# Reading a minibinder interface on HypA

The target is the hydrogenase maturation factor HypA from Oscillospiraceae, a member of a family that helps deliver nickel to hydrogenases.

Target sequence: MLCCFLFWAQGPVFFQKVSQTEKTEGSASAMHELPVVLDIIRTMEEETKKRGLKKITEIDLVIGELSSIVDESVQMYFEIAAEGTPCANAKLVFDHRPAMLQCTVCKRKFPHGKDFLCPYCGGDSVLVQGTGREFYIRSYDGGQG

Starting binder, 71 residues: QSFRYFFAEDDDDDDDERPSYLRLTMLGPDGEIESSAEFEAPAGYSEERIARILARLHEKYGMLFILEPLQ

Predicted complex (target, then binder):
């Protein structure tokens, strides 16, 4: 059994260089979410200091459909990582945003669908930059308790 | 009373504290690597704090991690 507190006995020394094997069923996404959750919590801790709050009760997150962020993984990591912080019992609200396409022929913008063809003229389309890969905190609720 | 706060788009990062670059590797139950991610630890996150979070994840979900400094 690997002991997590052995980081100092094992962590400062590289154990091995290994090839990363991606699992197609979202294991890489699950690991991907932990660093993101840590950043959310740091941001909330900064906000509580800046505003003199005792607790955070809700955090609203925006997630683009192409970000590969999974709500359940964020929730799982947040539950554990937020222990002992002002946001330990905060409700997470997930606002999923579509990727937007723009037709190269008629210039209309529309949400990403099953293909990249314009629903108006049949032309090819491209991703609207800045859409689909968002991940950020939109807003939060906090108070004095 | 509680209040709702909104973020303006602002990315002025404080660089007075140098961020740590870390690799986090998750192992499967047979010891095989399931996934790996590299990231900058946010300011104010010690390796000890991260290790405690990983220990809690192990306790609750049986996840196994290797945390290693890069550079």
């Amino acid at each position: 059994m690997l002991c997590c507190f052995l980081f100092w006995a094992q962590g400062p020394v590289f154990f091995q260089k290994v090839s990363q094997t991606e699992k197609t069923e979202g294991s890489a996404s699950a690991m991907h979410e932990l660093p993101v959750v840590l950043d959310i919590i740091r941001t909330m801790e900064e906000e509580t200091k800046k505003r003199g709050l005792k607790k955070i009760t809700e955090i609203d997150l925006v997630i683009g459909e192409l970000s590969s962020i999974v709500d359940e993984s964020v929730q799982m990591y947040f539950e554990i990582a937020a222990e002992g912080t002002p946001c330990a019992n905060a409700k997470l609200v997930f606002d999923h945003r579509p990727a937007m396409l723009q037709c190269t022929v008629c210039k209309r913008k529309f949400p990403h669908g099953k293909d990249f063809l314009c629903p108006y003229c049949g032309g090819d389309s491209v991703l609207v930059q800045g859409t689909g890969r968002e991940f950020y905190i939109r807003s939060y609720d906090g108070g004095q308790g | 009373q509680s209040f709702r706060y909104f973020f303006a788009e602002d990315d002025d990062d404080d660089d007075d504290e140098r961020p740590s670059y870390l690799r986090l590797t998750m192992l499967g139950p047979d010891g095989e690597i399931e996934s790996s991610a590299e990231f900058e630890a946010p300011a104010g996150y010690s390796e000890e704090r991260i290790a405690r979070i990983l220990a809690r994840l192990h306790e609750k979900y049986g996840m196994l991690f290797i945390l290693e400094p890069l550079q």

The site combines a helical face of the target, including Met31, Pro35, Leu38, Tyr77 and Ile80, with a strand running from Ile137 to Gly143. The binder's first strand pairs with that target strand, while its other strands, a loop and a helix cover the helical face. All structures and outcomes here are computed, not measured, so the effects on binding may be mistaken.

## The sheet around the target's Met31

Round 1 makes M26L + E47Y, and the design ranks about level with the start. Leu26, in the binder's second strand, rests on the target's Met31 as methionine does, which suggests that a similarly sized hydrophobic side chain can do the same job. Binder position 47, in the helix, has no lasting target contact either way. Neither replacement is kept.

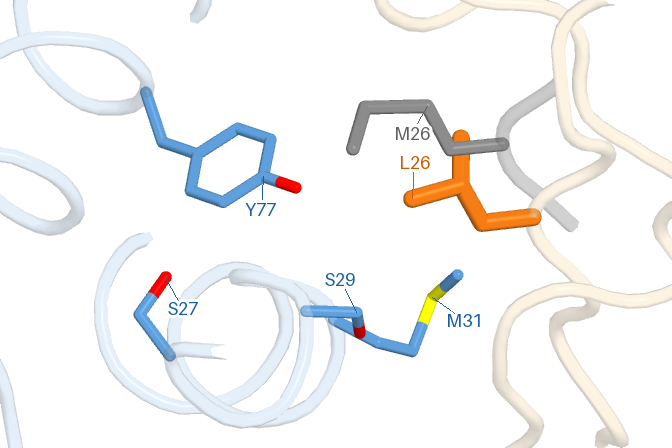
M26L near the target's Ser27, Ser29, Met31 and Tyr77, with the old side chain gray, the new one orange and target residues blue. Here and below, any dashes link polar atoms that lie close in one sampled model; the discussion ignores those that don't recur across predictions.

With A37I in round 2, the design ranks better. Ala37, in the binder's third strand, only grazes the target's Met31, whereas isoleucine reaches Met31, His32 and Pro35. A branched hydrophobic residue suits a strand and probably fills space that alanine leaves empty. The binder also shifts, and its Tyr45 loses a hydrogen bond to the backbone of the target's Leu38. This design becomes the running best.

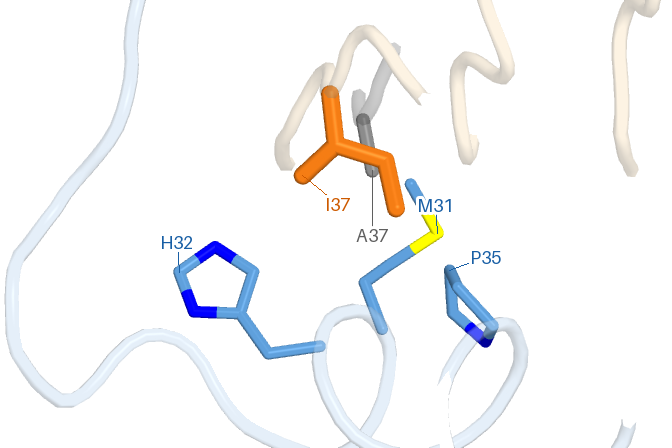
A37I beside the target's Met31, His32 and Pro35.

Round 3 tries R23D, which comes out behind in the prediction. Neither residue at this second-strand position holds a target contact, so the cause is unclear, though aspartate reverses the charge and is a poor strand former. As the binder moves, its Ile50 leaves the target's Leu38, while its Phe39 gains contact there and Tyr45 recovers the hydrogen bond.

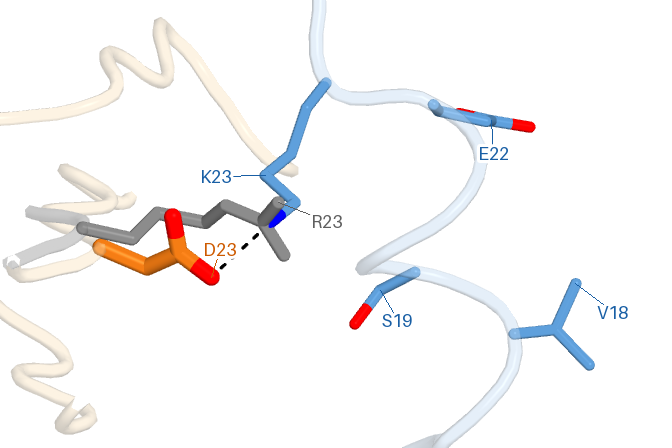
R23D with the target's Val18, Ser19, Glu22 and Lys23.

In round 4, I37Y + E68F scores below the running best. Binder Tyr37 retains the target's Pro35 but gives up Met31 and His32, perhaps because the long ring fits poorly where isoleucine sits. In the binder's fourth strand, Phe68 trades the target's Phe14 for Ala9 and Val13. Binder Ile50 again loses Leu38 as the Tyr45 hydrogen bond returns. Either replacement could be responsible.

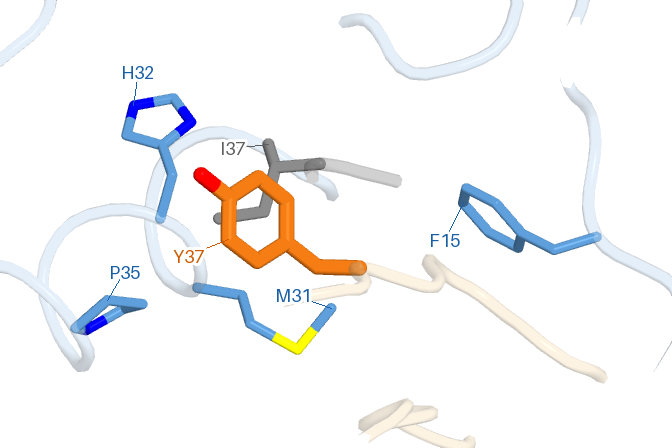
I37Y among the target's Phe15, Met31, His32 and Pro35.

## The paired strand and the margins

Round 5 introduces F3L + S36E and leaves computed binding essentially unchanged. Binder position 3 hydrogen bonds to the target's Gly142 through its backbone, which leucine supplies as well as phenylalanine. In the third strand, binder Ser36 brushes the target's Lys23, Thr24 and Met31, and glutamate brushes only Met31, so little is at stake. The pair is not carried forward.

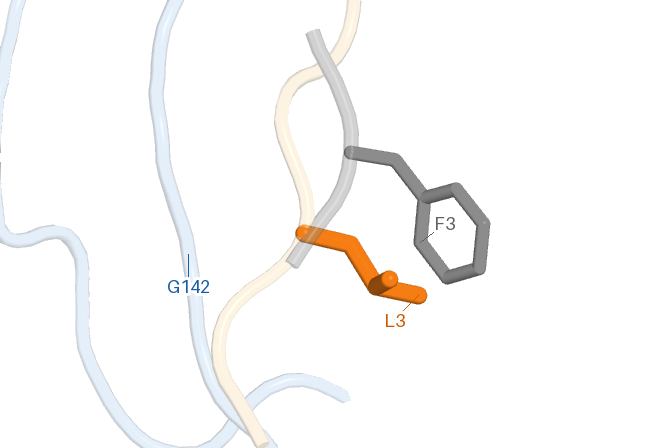
F3L next to the target's Gly142.

E32S, in round 6, ranks much the same as the running best. This binder loop position makes no steady contact with the target before or after, and its negative charge appears dispensable. Glu32 stays.

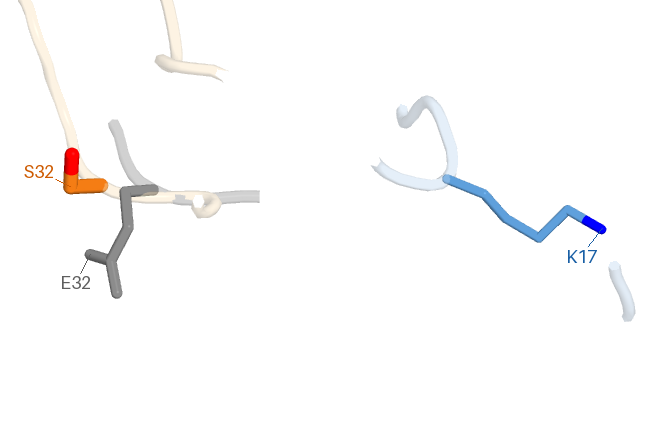
E32S near the target's Lys17.

Computed binding goes down in round 7 with I37D + E68R. Binder Asp37 only skims the target's Met31 and His32 and loses Pro35, as one might expect of a short, charged group on a largely nonpolar patch. Binder Arg68 lets go of the target's Phe14. Elsewhere, binder Ile50 leaves Leu38, Tyr45 regains its hydrogen bond and Ala51 meets the target's Trp8. Lost packing at position 37 is a plausible cause, but it is not tested alone.

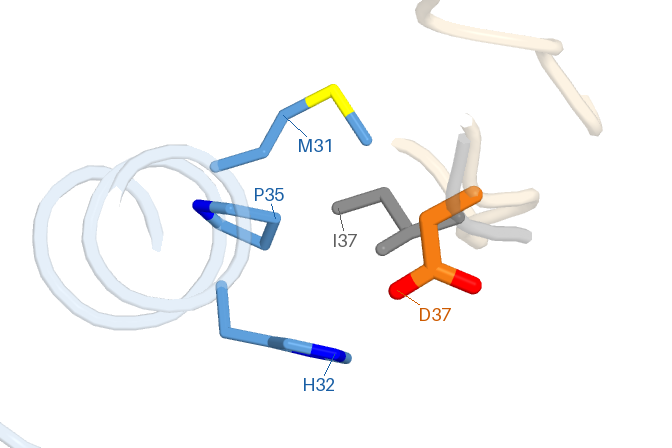
I37D facing the target's Met31, His32 and Pro35.

Round 8 combines Q1F + F3M, for no clear change in rank. At the binder's tip, Phe1 gives up a backbone hydrogen bond to the target's Gln144 and lies loosely by Gly143 and Gln144. Binder Met3 preserves the backbone bond to Gly142, again suggesting that the side chain matters little there. The Tyr45 hydrogen bond also reappears. Both replacements are set aside.

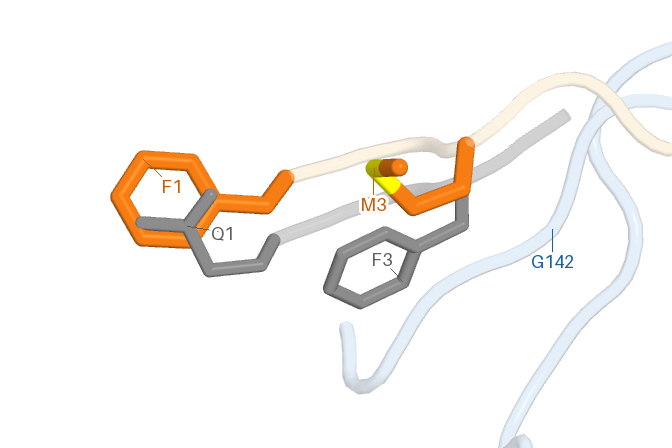
F3M and Q1F, with the target's Gly142.

Round 9 tests E68K, and the prediction is level with the running best. Binder Lys68 lies against the target's Phe14 just as glutamate does. Both have a run of methylene groups that can rest on a ring, which may be why the sign of the charge makes so little difference. Glu68 remains.

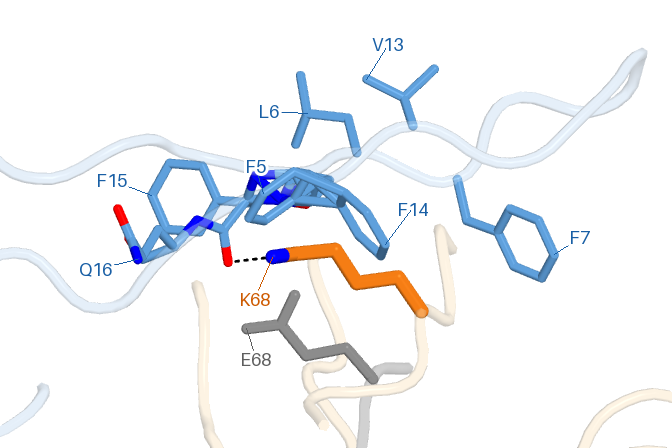
E68K near the target's Phe5 to Phe7 and Val13 to Gln16.

The pair in round 10, L27F + E48K, is predicted to destabilize the complex. Neither binder position, 27 in the second strand or 48 in the helix, has a stable target contact before or after, and the binder stays in place. The contacts offer no explanation.

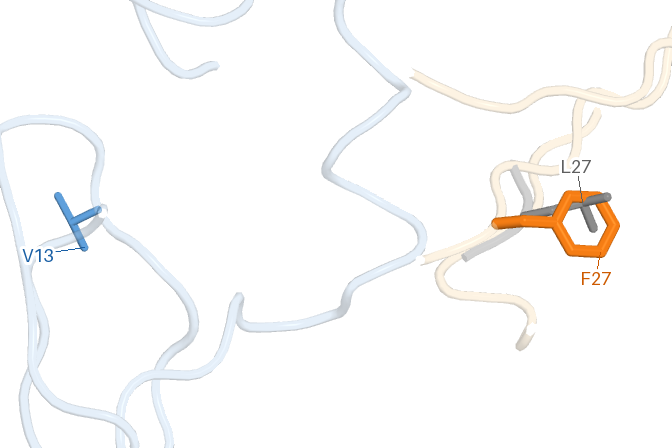
L27F near the target's Val13.

## Side chains facing the target's helices and strand

Round 11 brings L24F + A43W, and the design ranks worse. In the binder's second strand, Leu24 sits on the target's Met31, while phenylalanine lies on Leu34 and Pro35 instead. In the loop before the binder's helix, Trp43 makes no more than alanine's glancing contact with the target's Arg42, and neighboring Pro42 loses its hold on that arginine. The Tyr45 hydrogen bond returns. Added bulk may disturb the fit at either position.

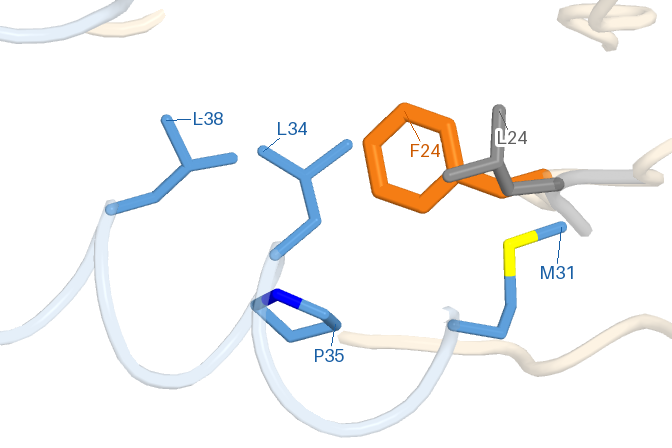
L24F with the target's Met31, Leu34, Pro35 and Leu38.

M26F comes out behind in the prediction in round 12. Binder Phe26 contacts the target's His32 in place of Met31, and as the binder shifts, its Leu24 and Phe65 lose Met31 too. A rigid ring seems to disrupt a cluster that accommodates methionine or leucine. One replacement can thus cost the contacts of its neighbors as well as its own.

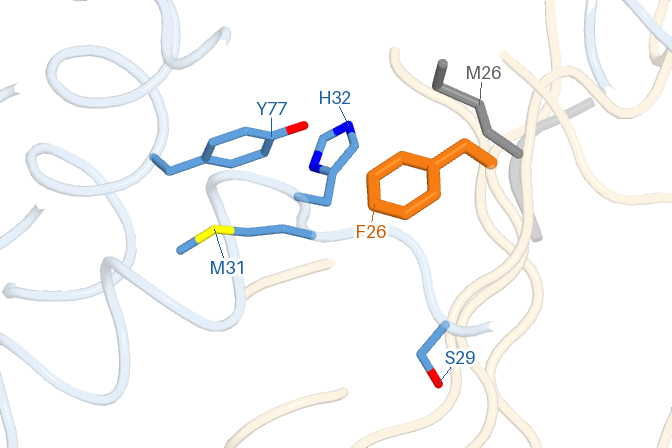
M26F near the target's Ser29, Met31, His32 and Tyr77.

In round 13, I53L scores below the running best. Ile53, in the binder's helix, rests on the target's Ala81, and leucine keeps that contact while adding Ile80. The contacts therefore do not account for the decline. The two side chains have the same size but branch differently, so shape and the accompanying shift of the binder may matter.

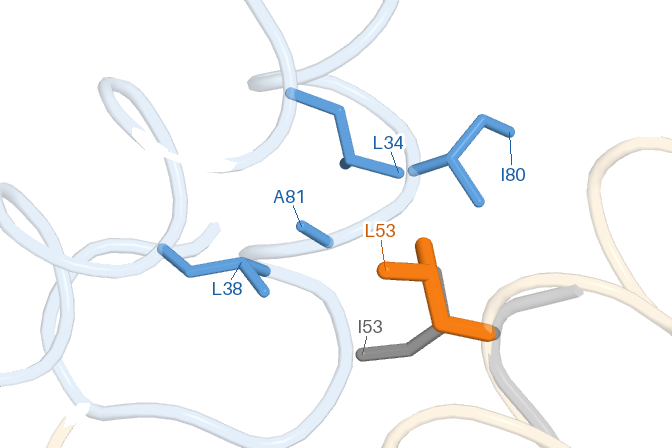
I53L among the target's Leu34, Leu38, Ile80 and Ala81.

Round 14 applies F6W + A55P and lowers computed binding. In the binder's first strand, Trp6 keeps phenylalanine's contact with the target's Ser139 and adds Arg138. Binder position 55 has no steady target contact, but it lies within the helix, where proline cannot donate the usual backbone hydrogen bond. A distorted helix is a reasonable suspect, although the effect of tryptophan cannot be separated out.

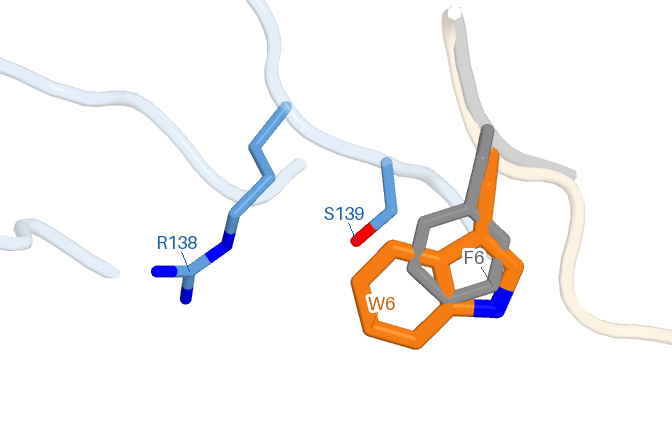
F6W beside the target's Arg138 and Ser139.

## The binder's loops and their neighbors

Round 15 makes I33P + Y45F, and the design ranks far better. Binder Pro33, in a loop, drops isoleucine's contacts with the target's Lys17 and Thr21. Binder Phe45, just before the helix, keeps tyrosine's contacts with the target's Leu38 and Arg42 and adds Ile41. Without the hydroxyl, the ring may settle more fully onto this hydrophobic patch, though this round alone cannot divide the credit. The shift also brings binder Asp14 near the target's like-charged Glu46. Both replacements join Ile37 in the new running best.

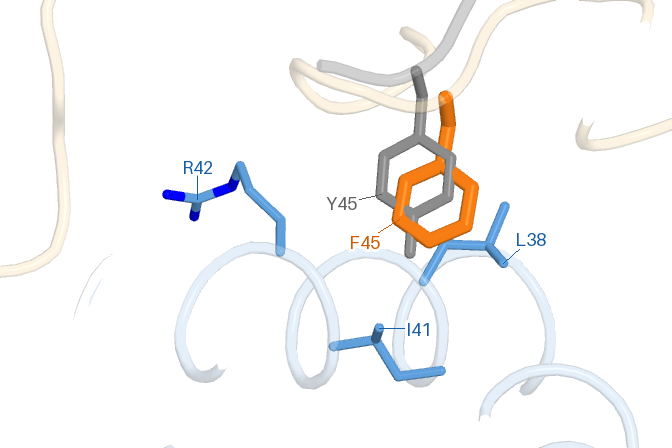
Y45F against the target's Leu38, Ile41 and Arg42.

With M26A + E48R, round 16 ranks worse than the running best. Binder Ala26 still touches the target's Met31, but a methyl group offers much less surface than methionine. Binder Arg48 makes no steady target contact, and Asp14 moves away from Glu46. Thinner packing is one possible cause. However, both pairs that make position 48 positive fare worse, so that charge could also contribute.

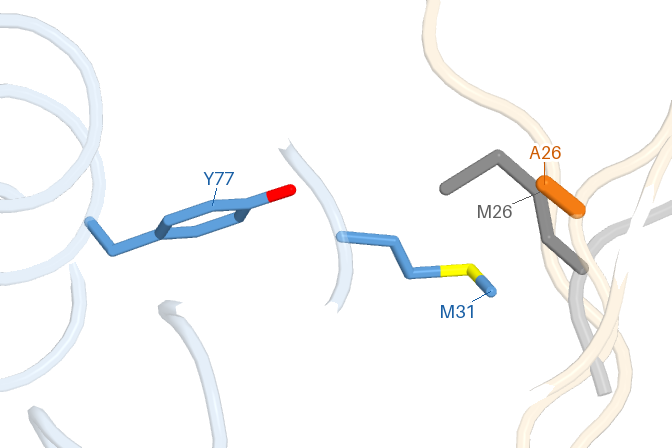
M26A with the target's Met31 and Tyr77.

Round 17 makes F45Y, which scores far below the running best. Binder Tyr45 hydrogen bonds to the backbone of the target's Leu38 and still lies against that residue, but loses Ile41 and Arg42. Binder Asp14 again moves away from Glu46. Because Pro33 stays in place, this comparison isolates position 45 and points to phenylalanine as the main source of the gain in round 15. A hydroxyl is costly to remove from water, and its hydrogen bond apparently does not repay that cost and the lost packing.

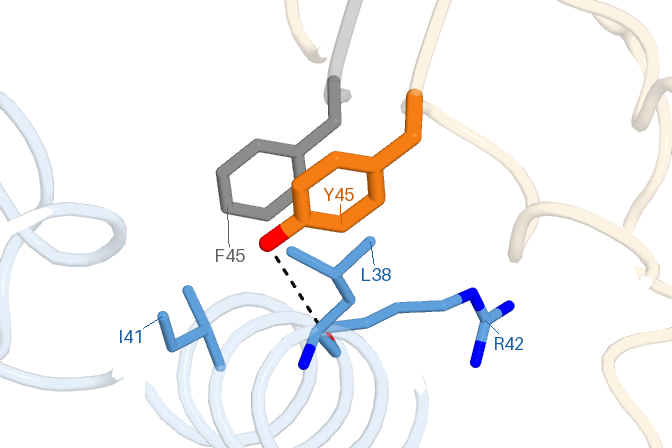
F45Y beside the target's Leu38, Ile41 and Arg42.

For E34L in round 18, computed binding holds about steady. Glu34, in the binder's third strand, has no regular partner on the target, and leucine only grazes the target's Thr24, probably too lightly to matter. Binder Asp14 parts from Glu46 without evident benefit. The replacement is not kept.

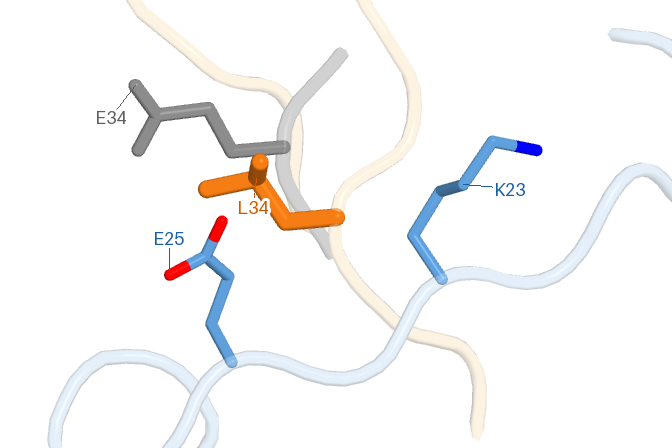
E34L near the target's Lys23 and Glu25.

Round 19 tries A43P, which comes out even in the prediction. Binder Pro43 sits against the target's Arg42, which alanine only brushes, and Asp14 again leaves Glu46. The loop appears to tolerate proline, but the closer contact with a flexible arginine brings no clear advantage, so Ala43 stays.

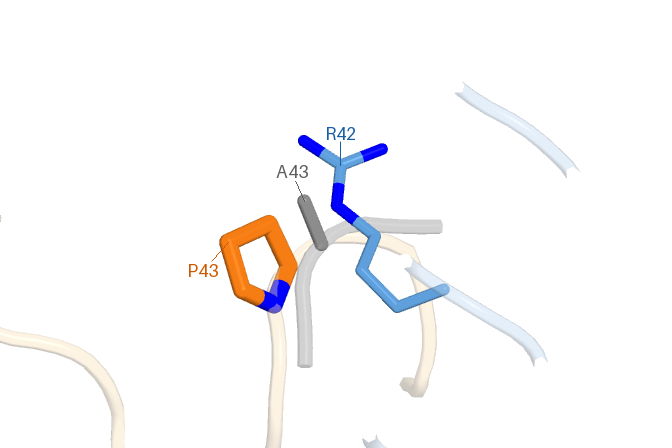
A43P next to the target's Arg42.

## The assembled interface

The best design overall is the one from round 15, carrying I33P + A37I + Y45F. It ranks far better than the start, and its interface is predicted with confidence.

Final binder: QSFRYFFAEDDDDDDDERPSYLRLTMLGPDGEPESSIEFEAPAGFSEERIARILARLHEKYGMLFILEPLQ

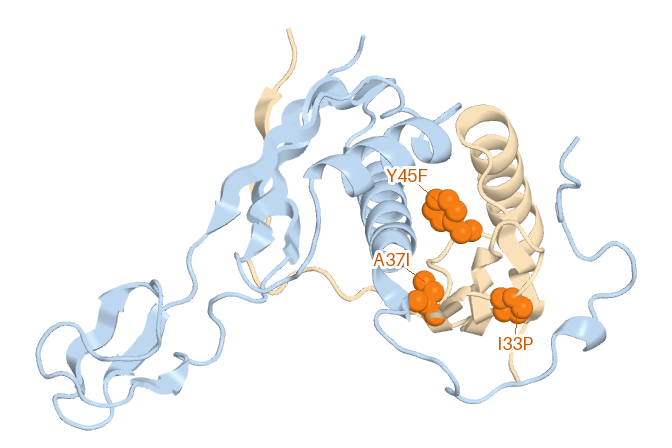
The whole final complex, with the target pale blue, the binder pale orange and the side chains that differ from the start as orange spheres.

The predictions favor well-fitted hydrophobic side chains on HypA's helical face. The clearest preference is phenylalanine at binder position 45, against the target's Leu38, Ile41 and Arg42. Next comes isoleucine at 37, over Met31 and Pro35. Around Met31, the models favor keeping leucine at binder position 24 and a medium-sized aliphatic chain at 26, where methionine works and leucine appears tolerated. At binder position 53, facing Ala81, isoleucine is preferred to leucine.

Other contacts persist from start to finish, although their side chains are not tested individually. The binder's Phe3, Tyr5 and Phe7 pair through their backbones with the target's Gly142, Tyr140 and Arg138, and position 3 accepts other hydrophobic residues. Binder Leu57, Tyr61 and Met63 cover the target's Met76, Tyr77 and Ile80. Binder Arg4 forms salt bridges with Glu58, Asp60 and Asp141, while binder Arg49, Arg56 and Lys60 meet the target's Glu45, Glu83 and Glu79, respectively.

The predictions argue against tyrosine at binder position 45, phenylalanine at 26 and aspartate at 23. With less certainty, since these come in pairs, they also disfavor tyrosine or aspartate at 37, phenylalanine at 24, alanine at 26, positive charge at 48 and proline within the helix. Overall, they favor close nonpolar packing around the target's Met31 and Leu38 over added bulk or an extra hydrogen bond.